Interviewer: What is the target?

Designer: FliS, a flagellar secretion chaperone from Alphaproteobacteria.

Interviewer: And the site?

Designer: A broad, mostly helical surface mixing hydrophobic patches with charged side chains. Every structure and binding outcome here is computed, not measured.

Interviewer: The target sequence is MSNGEKLDSLFLVDNKEATVGAINNIKKIIKLTLDQIEQLKSEKVHNSKSIELCQNTIKNLYMLINTIDKERNTTISKDLDYLYKHCLFAVVRVRDHKDFDFLDGCIQILSDITEGWDRVGSAVKKAPAFG

Our starting minibinder, the first incumbent, is NSDLSPEEIGRRLYEILGPLFSDPEWLRPMRPFLEPSGEDGLSPLARAKRRAEEDREAFNRRMREENGLPEDADPYLDEIRRL

A model of the two together, with the target as the first chain:
Amino acid sequence: MSNGEKLDSLFLVDNKEATVGAINNIKKIIKLTLDQIEQLKSEKVHNSKSIELCQNTIKNLYMLINTIDKERNTTISKDLDYLYKHCLFAVVRVRDHKDFDFLDGCIQILSDITEGWDRVGSAVKKAPAFG
Amino acid sequence: NSDLSPEEIGRRLYEILGPLFSDPEWLRPMRPFLEPSGEDGLSPLARAKRRAEEDREAFNRRMREENGLPEDADPYLDEIRRL
């Protein structure tokens, strides 16, 4: 075993478990956000309770946006930022304009992102050392 | 810690996920976002983007008609900028 392989193995083990945990937390935040959006869609009302639900949903979406590396101008990070901001737009339309037309899109988009993160988590668990 | 603000929780997740975003090619761990996953031949990311683009187009068409805007106006972008 070369020193390079031992070093890579050590760093990979620490990052792998933390990375899988972080992905699981992101999926939990998305699940909560999906539940909130489905409630907004099904009740289709505009009152103080639904406005509070919008605000809580918006907080969750900002949490997701803050998980993205804004200093890296990569395709996936730019696309995730765009998609979470699109969901923000849709919820703000409910809060500020009583416009529920874009919530179905959020449900599909967040479901697709969940599938993507689930598959990334599986790939991280199976990833070999960097050599 | 259960006392963390949403911003702090996001920041901590960002710090842990940084290695996934640092490779310029986003290689092995992030590739599943880009690989086809269903019968439509689209990746999870491509499918989500297609829906967001459809929604943006529908919103812009509605706003242009309701407000008499030019055909090249992008009121969706104005809404995003206010977020």

Does a variant with Arg11 to Glu, Leu34 to Phe and Leu83 to Gln bind more tightly or more loosely?

Designer: Neither; predicted binding is similar. Binder position 11 hardly reaches the target, and Phe34 inherits leucine's contact with target Ile76. The terminal Gln83 trades packing against target Val92 for a hydrogen bond to Phe89's backbone.

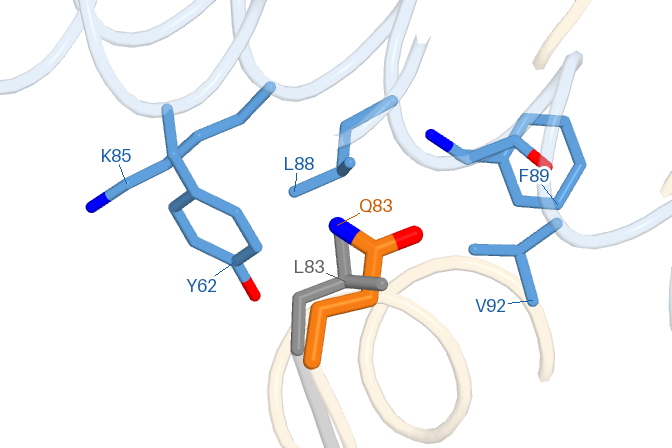
Leu83 to Gln near target Tyr62, Leu88, Phe89 and Val92, with the old side chain gray, the new orange and target residues blue. Throughout, dashed lines are the polar contacts of just the one model drawn; some don't hold up in repeat predictions, and the text doesn't count them.

Interviewer: Is Trp26 to Lys beneficial?

Designer: It is predicted to be inconsequential. In the binder's second helix, tryptophan lies against target Thr74, Thr75 and Ile76, while lysine only grazes Gly131. That aromatic packing seems dispensable.

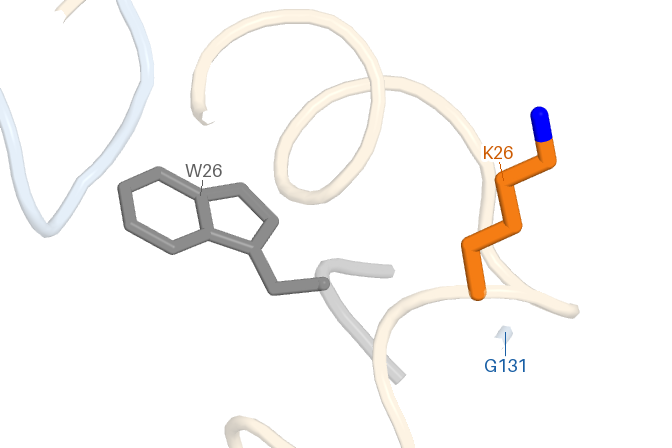
Trp26 to Lys near target Gly131, with the old binder overlaid on the new pose.

Interviewer: Is Leu27 to Met, next door, harmful or helpful?

Designer: Neither, the model suggests. Leucine makes no lasting contact, and methionine merely brushes target Ile76.

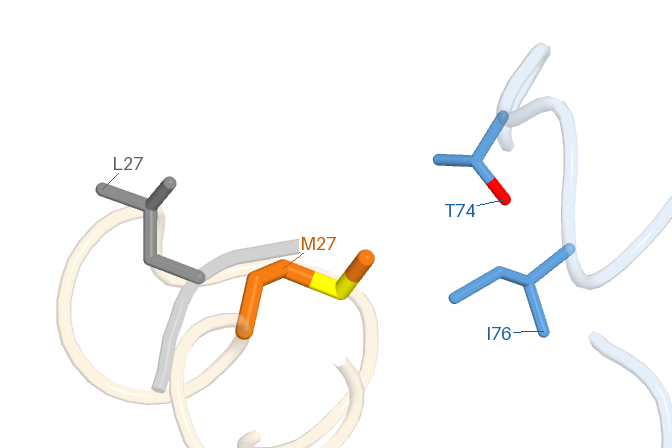
Leu27 to Met near target Thr74 and Ile76.

Interviewer: Does Arg28 to Glu tighten or loosen binding?

Designer: Predicted binding holds level. Neither side chain steadily touches the target, which probably explains why reversing the charge matters so little.

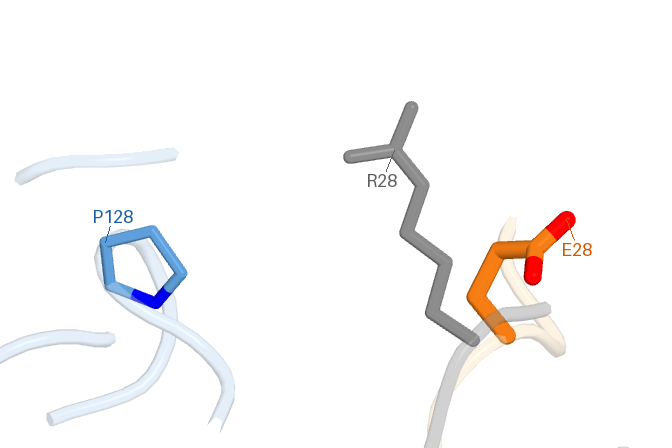
Arg28 to Glu near target Pro128.

Interviewer: Are Met30 to Leu, Ala48 to Phe and Phe59 to Met beneficial together?

Designer: No, they are predicted to be severely detrimental. Binder Leu30 keeps target Val120 but loses Ile76 and Trp117. In the third helix, bulky Phe48 meets target Asp112 and Ile113 instead of Ile109, while Met59 leaves Arg93 and reaches His86 and Ala90. Binder Phe33 also loses Ile113. Disturbed hydrophobic packing is plausible, but no single edit can be blamed. The starting design remains the incumbent.

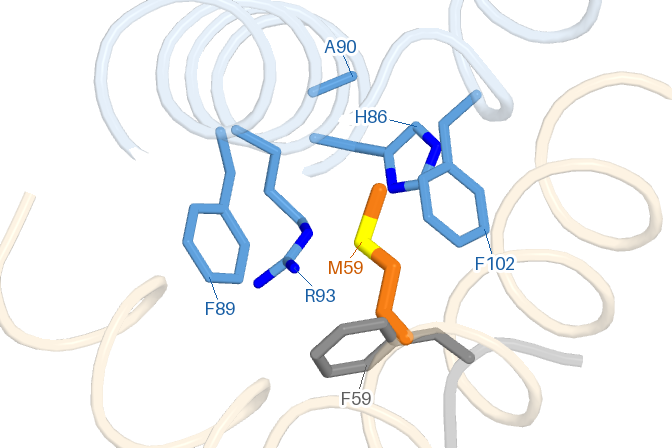
Phe59 to Met among target His86, Phe89, Ala90, Arg93 and Phe102.

Interviewer: Is Arg62 to Tyr harmful or helpful?

Designer: Neither, by prediction. This third-helix arginine forms salt bridges with target Asp99 and Asp101 and rests on Phe102, but sits near the positive Arg93. Tyrosine gives all that up, perhaps shedding attraction and repulsion alike.

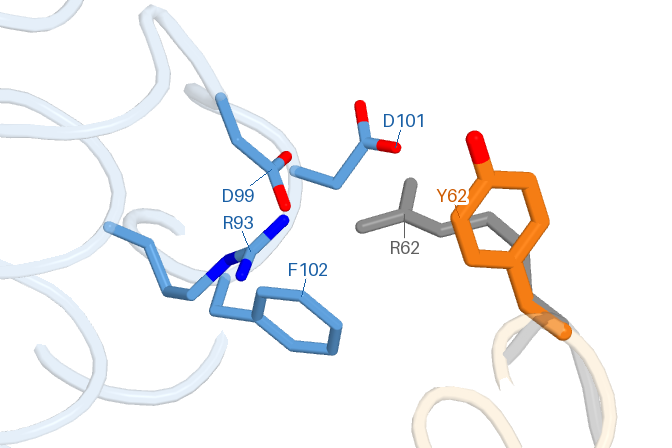
Arg62 to Tyr near target Arg93, Asp99, Asp101 and Phe102.

Interviewer: Does Tyr76 to Arg bind more tightly or more loosely?

Designer: About equally, in the model. From the fourth helix, arginine preserves tyrosine's packing against target Tyr82 and Phe89 and its hydrogen bond to His86, adding one to Tyr82 without evident benefit.

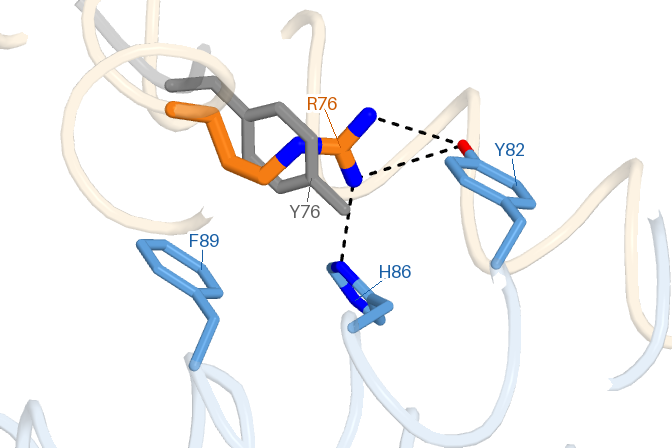
Tyr76 to Arg beside target Tyr82, His86 and Phe89.

Interviewer: Can Pro29 to Phe be regarded as beneficial?

Designer: Yes, predicted binding improves, and this variant becomes the incumbent. Proline, in the second helix, only skims the target. Phenylalanine settles against target Ala123, Val124, Ala127 and Phe130, probably burying nonpolar surface that proline cannot cover. Binder Trp26 also shifts toward target Asn15, Thr19 and Phe130.

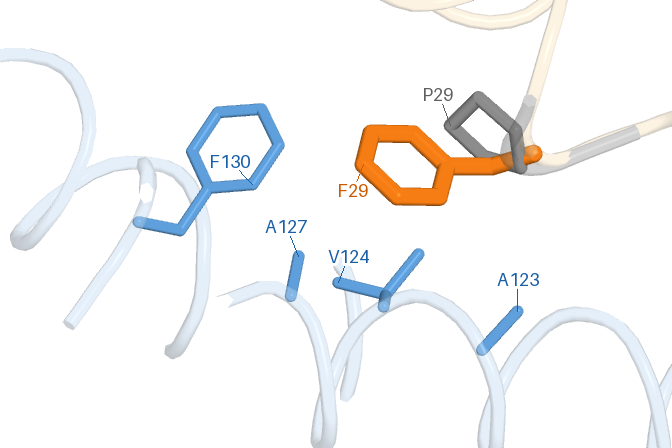
Pro29 to Phe against target Ala123, Val124, Ala127 and Phe130.

Interviewer: Is Phe59 to Leu harmful or helpful?

Designer: Neither, going by the prediction. Leucine loses target Arg93 but still touches Phe89 and Phe102, so a smaller hydrophobic residue appears sufficient.

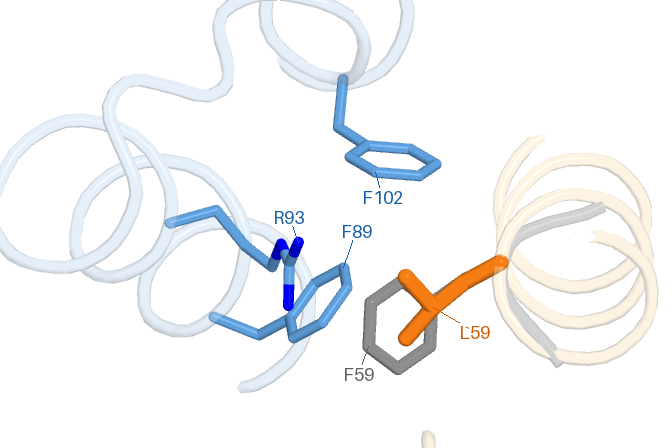
Phe59 to Leu near target Phe89, Arg93 and Phe102.

Interviewer: Do Phe21 to Leu, Phe29 to Leu and Ser37 to Asp tighten or loosen binding?

Designer: They are predicted to loosen it, so the incumbent stays. In the first helix, binder Leu21 loses phenylalanine's packing against target Asp69, Ser77, Leu80 and Trp117, and Leu29 no longer reaches Phe130. In a loop, Asp37 swaps a hydrogen bond with target Glu115 for a salt bridge with Arg119. The lost aromatic bulk may be responsible, though the edits are not separated.

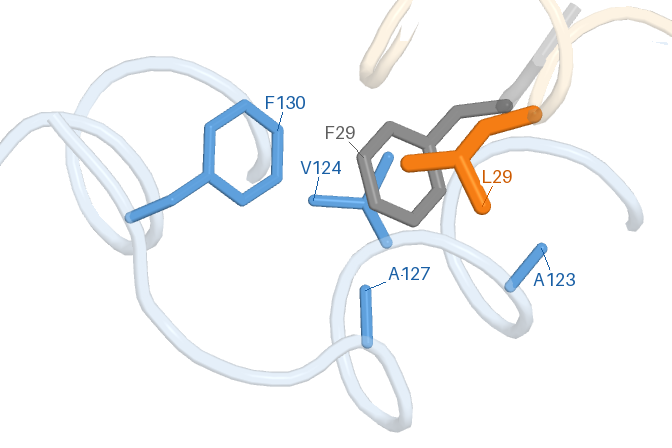
Phe29 to Leu near target Ala123, Val124, Ala127 and Phe130.

Interviewer: Are Gly18 to Ser, Trp26 to Lys and Ala58 to Arg beneficial?

Designer: Yes, the computed binding is better, and all three enter the incumbent. Binder positions 18 and 58 previously make no lasting contact. Now Ser18 hydrogen-bonds to target Asp69, while Arg58 bonds to Asp101's backbone and lies against Phe102. Lys26 keeps target Phe130 but drops Asn15 and Thr19. Since that edit alone is neutral in the starting design, the new polar contacts are plausible contributors, but neither is isolated.

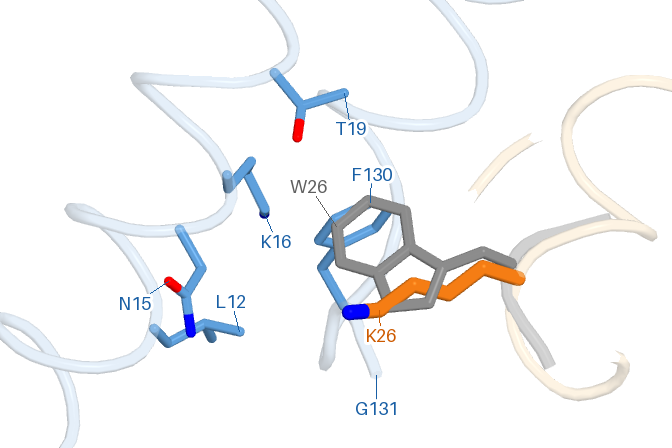
Trp26 to Lys near target Asn15, Thr19, Phe130 and Gly131.

Interviewer: Are Tyr14 to Gln, Glu35 to Lys and Tyr76 to Met harmful or helpful?

Designer: Neither, as modelled. Binder Gln14 keeps tyrosine's packing along target Thr67, Ile68 and Asp69 and adds a hydrogen bond to Asp69. Lys35 forfeits glutamate's salt bridge and backbone hydrogen bond with target Arg119. Met76 retains packing on target His86 and Phe89, but loses Tyr82 and the hydrogen bond to His86. The contacts don't explain why these losses cost so little.

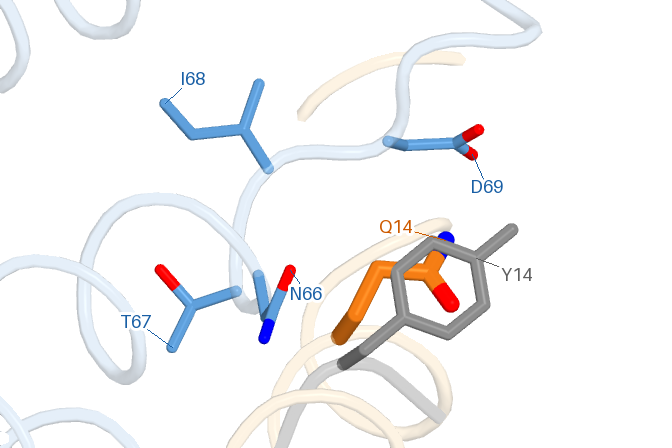
Tyr14 to Gln beside target Asn66, Thr67, Ile68 and Asp69.

Interviewer: With Phe33 to Gln, Arg47 to Met and Arg58 to Lys, is binding tighter or looser?

Designer: Far looser, according to the prediction, and the incumbent stands. Binder Phe33, in the second helix, fills a pocket of target Ile76, Leu80, Ile113, Gly116, Trp117 and Val120; polar glutamine touches only Arg119 and Val120. Met47 cannot keep arginine's salt bridges to target Asp112 and Glu115, and Lys58 loses the bond to Asp101's backbone. Any of these could contribute.

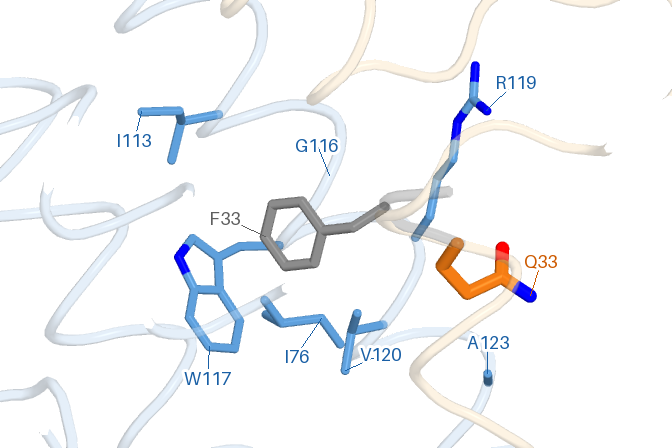
Phe33 to Gln near target Ile76, Ile113, Trp117, Arg119 and Val120.

Interviewer: Is Phe33 to His beneficial on its own?

Designer: No, its predicted effect is negligible. Histidine loses target Leu80, Ile113 and Val120 but stays against Ile76, Gly116 and Trp117. A flat ring may be enough there, even a more polar one.

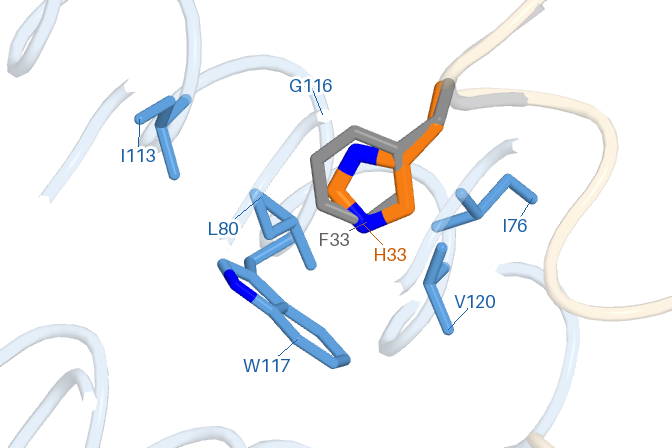
Phe33 to His among target Ile76, Leu80, Ile113, Gly116, Trp117 and Val120.

Interviewer: Is Arg62 to Val harmful or helpful?

Designer: Neither, the prediction says. Like tyrosine, valine abandons target Asp99, Asp101 and Phe102 while escaping Arg93, reinforcing the inference that this arginine contributes little overall.

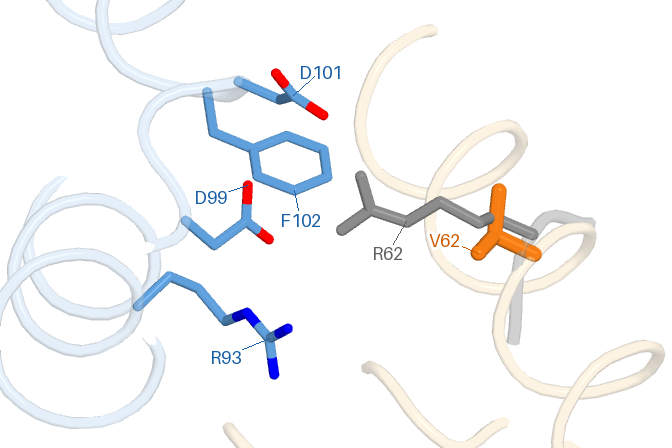
Arg62 to Val near target Arg93, Asp99, Asp101 and Phe102.

Interviewer: Do Glu35 to Asp, Lys49 to Gln and Phe59 to Tyr tighten or loosen binding?

Designer: Neither; expected binding is about the same. The binder's shorter Asp35 scarcely reaches target Arg119, Gln49 replaces a salt bridge to target Asp79 with a hydrogen bond, and Tyr59 keeps phenylalanine's packing partners. Those salt bridges appear expendable.

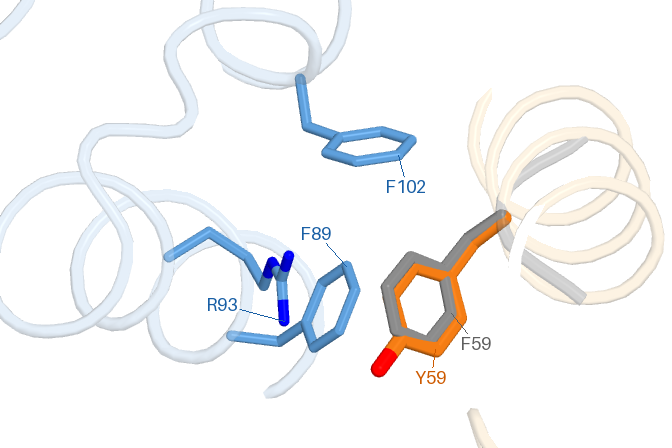
Phe59 to Tyr against target Phe89, Arg93 and Phe102.

Interviewer: Which design comes out best?

Designer: The incumbent carrying Gly18 to Ser, Trp26 to Lys, Pro29 to Phe and Ala58 to Arg. It is predicted to bind far better than the start, with a confidently modelled interface.

Its sequence is NSDLSPEEIGRRLYEILSPLFSDPEKLRFMRPFLEPSGEDGLSPLARAKRRAEEDRERFNRRMREENGLPEDADPYLDEIRRL

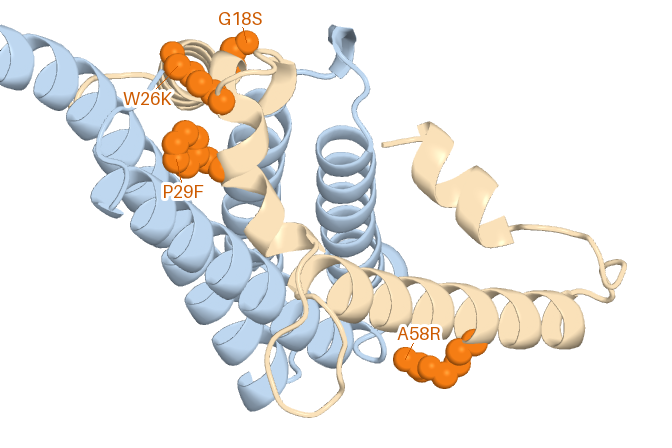
The final complex, with the target pale blue, the binder pale orange and side chains that differ from the start as orange spheres.

Interviewer: What does this target want from a binder?

Designer: The predictions favor a large hydrophobic residue at binder position 29, reaching target Val124 and Phe130; phenylalanine there is the only gain isolated by a single edit. They also favor a ring at 33 against target Ile76 and Trp117, and a hydrophobic side chain at 59 against Phe89 and Phe102.

On evidence from combined edits, they favor keeping binder Phe21 and Met30 on the Trp117 patch, a small residue at 48, and Arg47 facing target Asp112 and Glu115. Binder Ser18 and Arg58 supply hydrogen bonds at the edges. Binder positions 26, 27, 28, 62 and 76 tolerate the substitutions tried, and not every salt bridge needs preserving. What the predictions disfavor is combining edits that strip hydrophobic packing from the patch around target Trp117.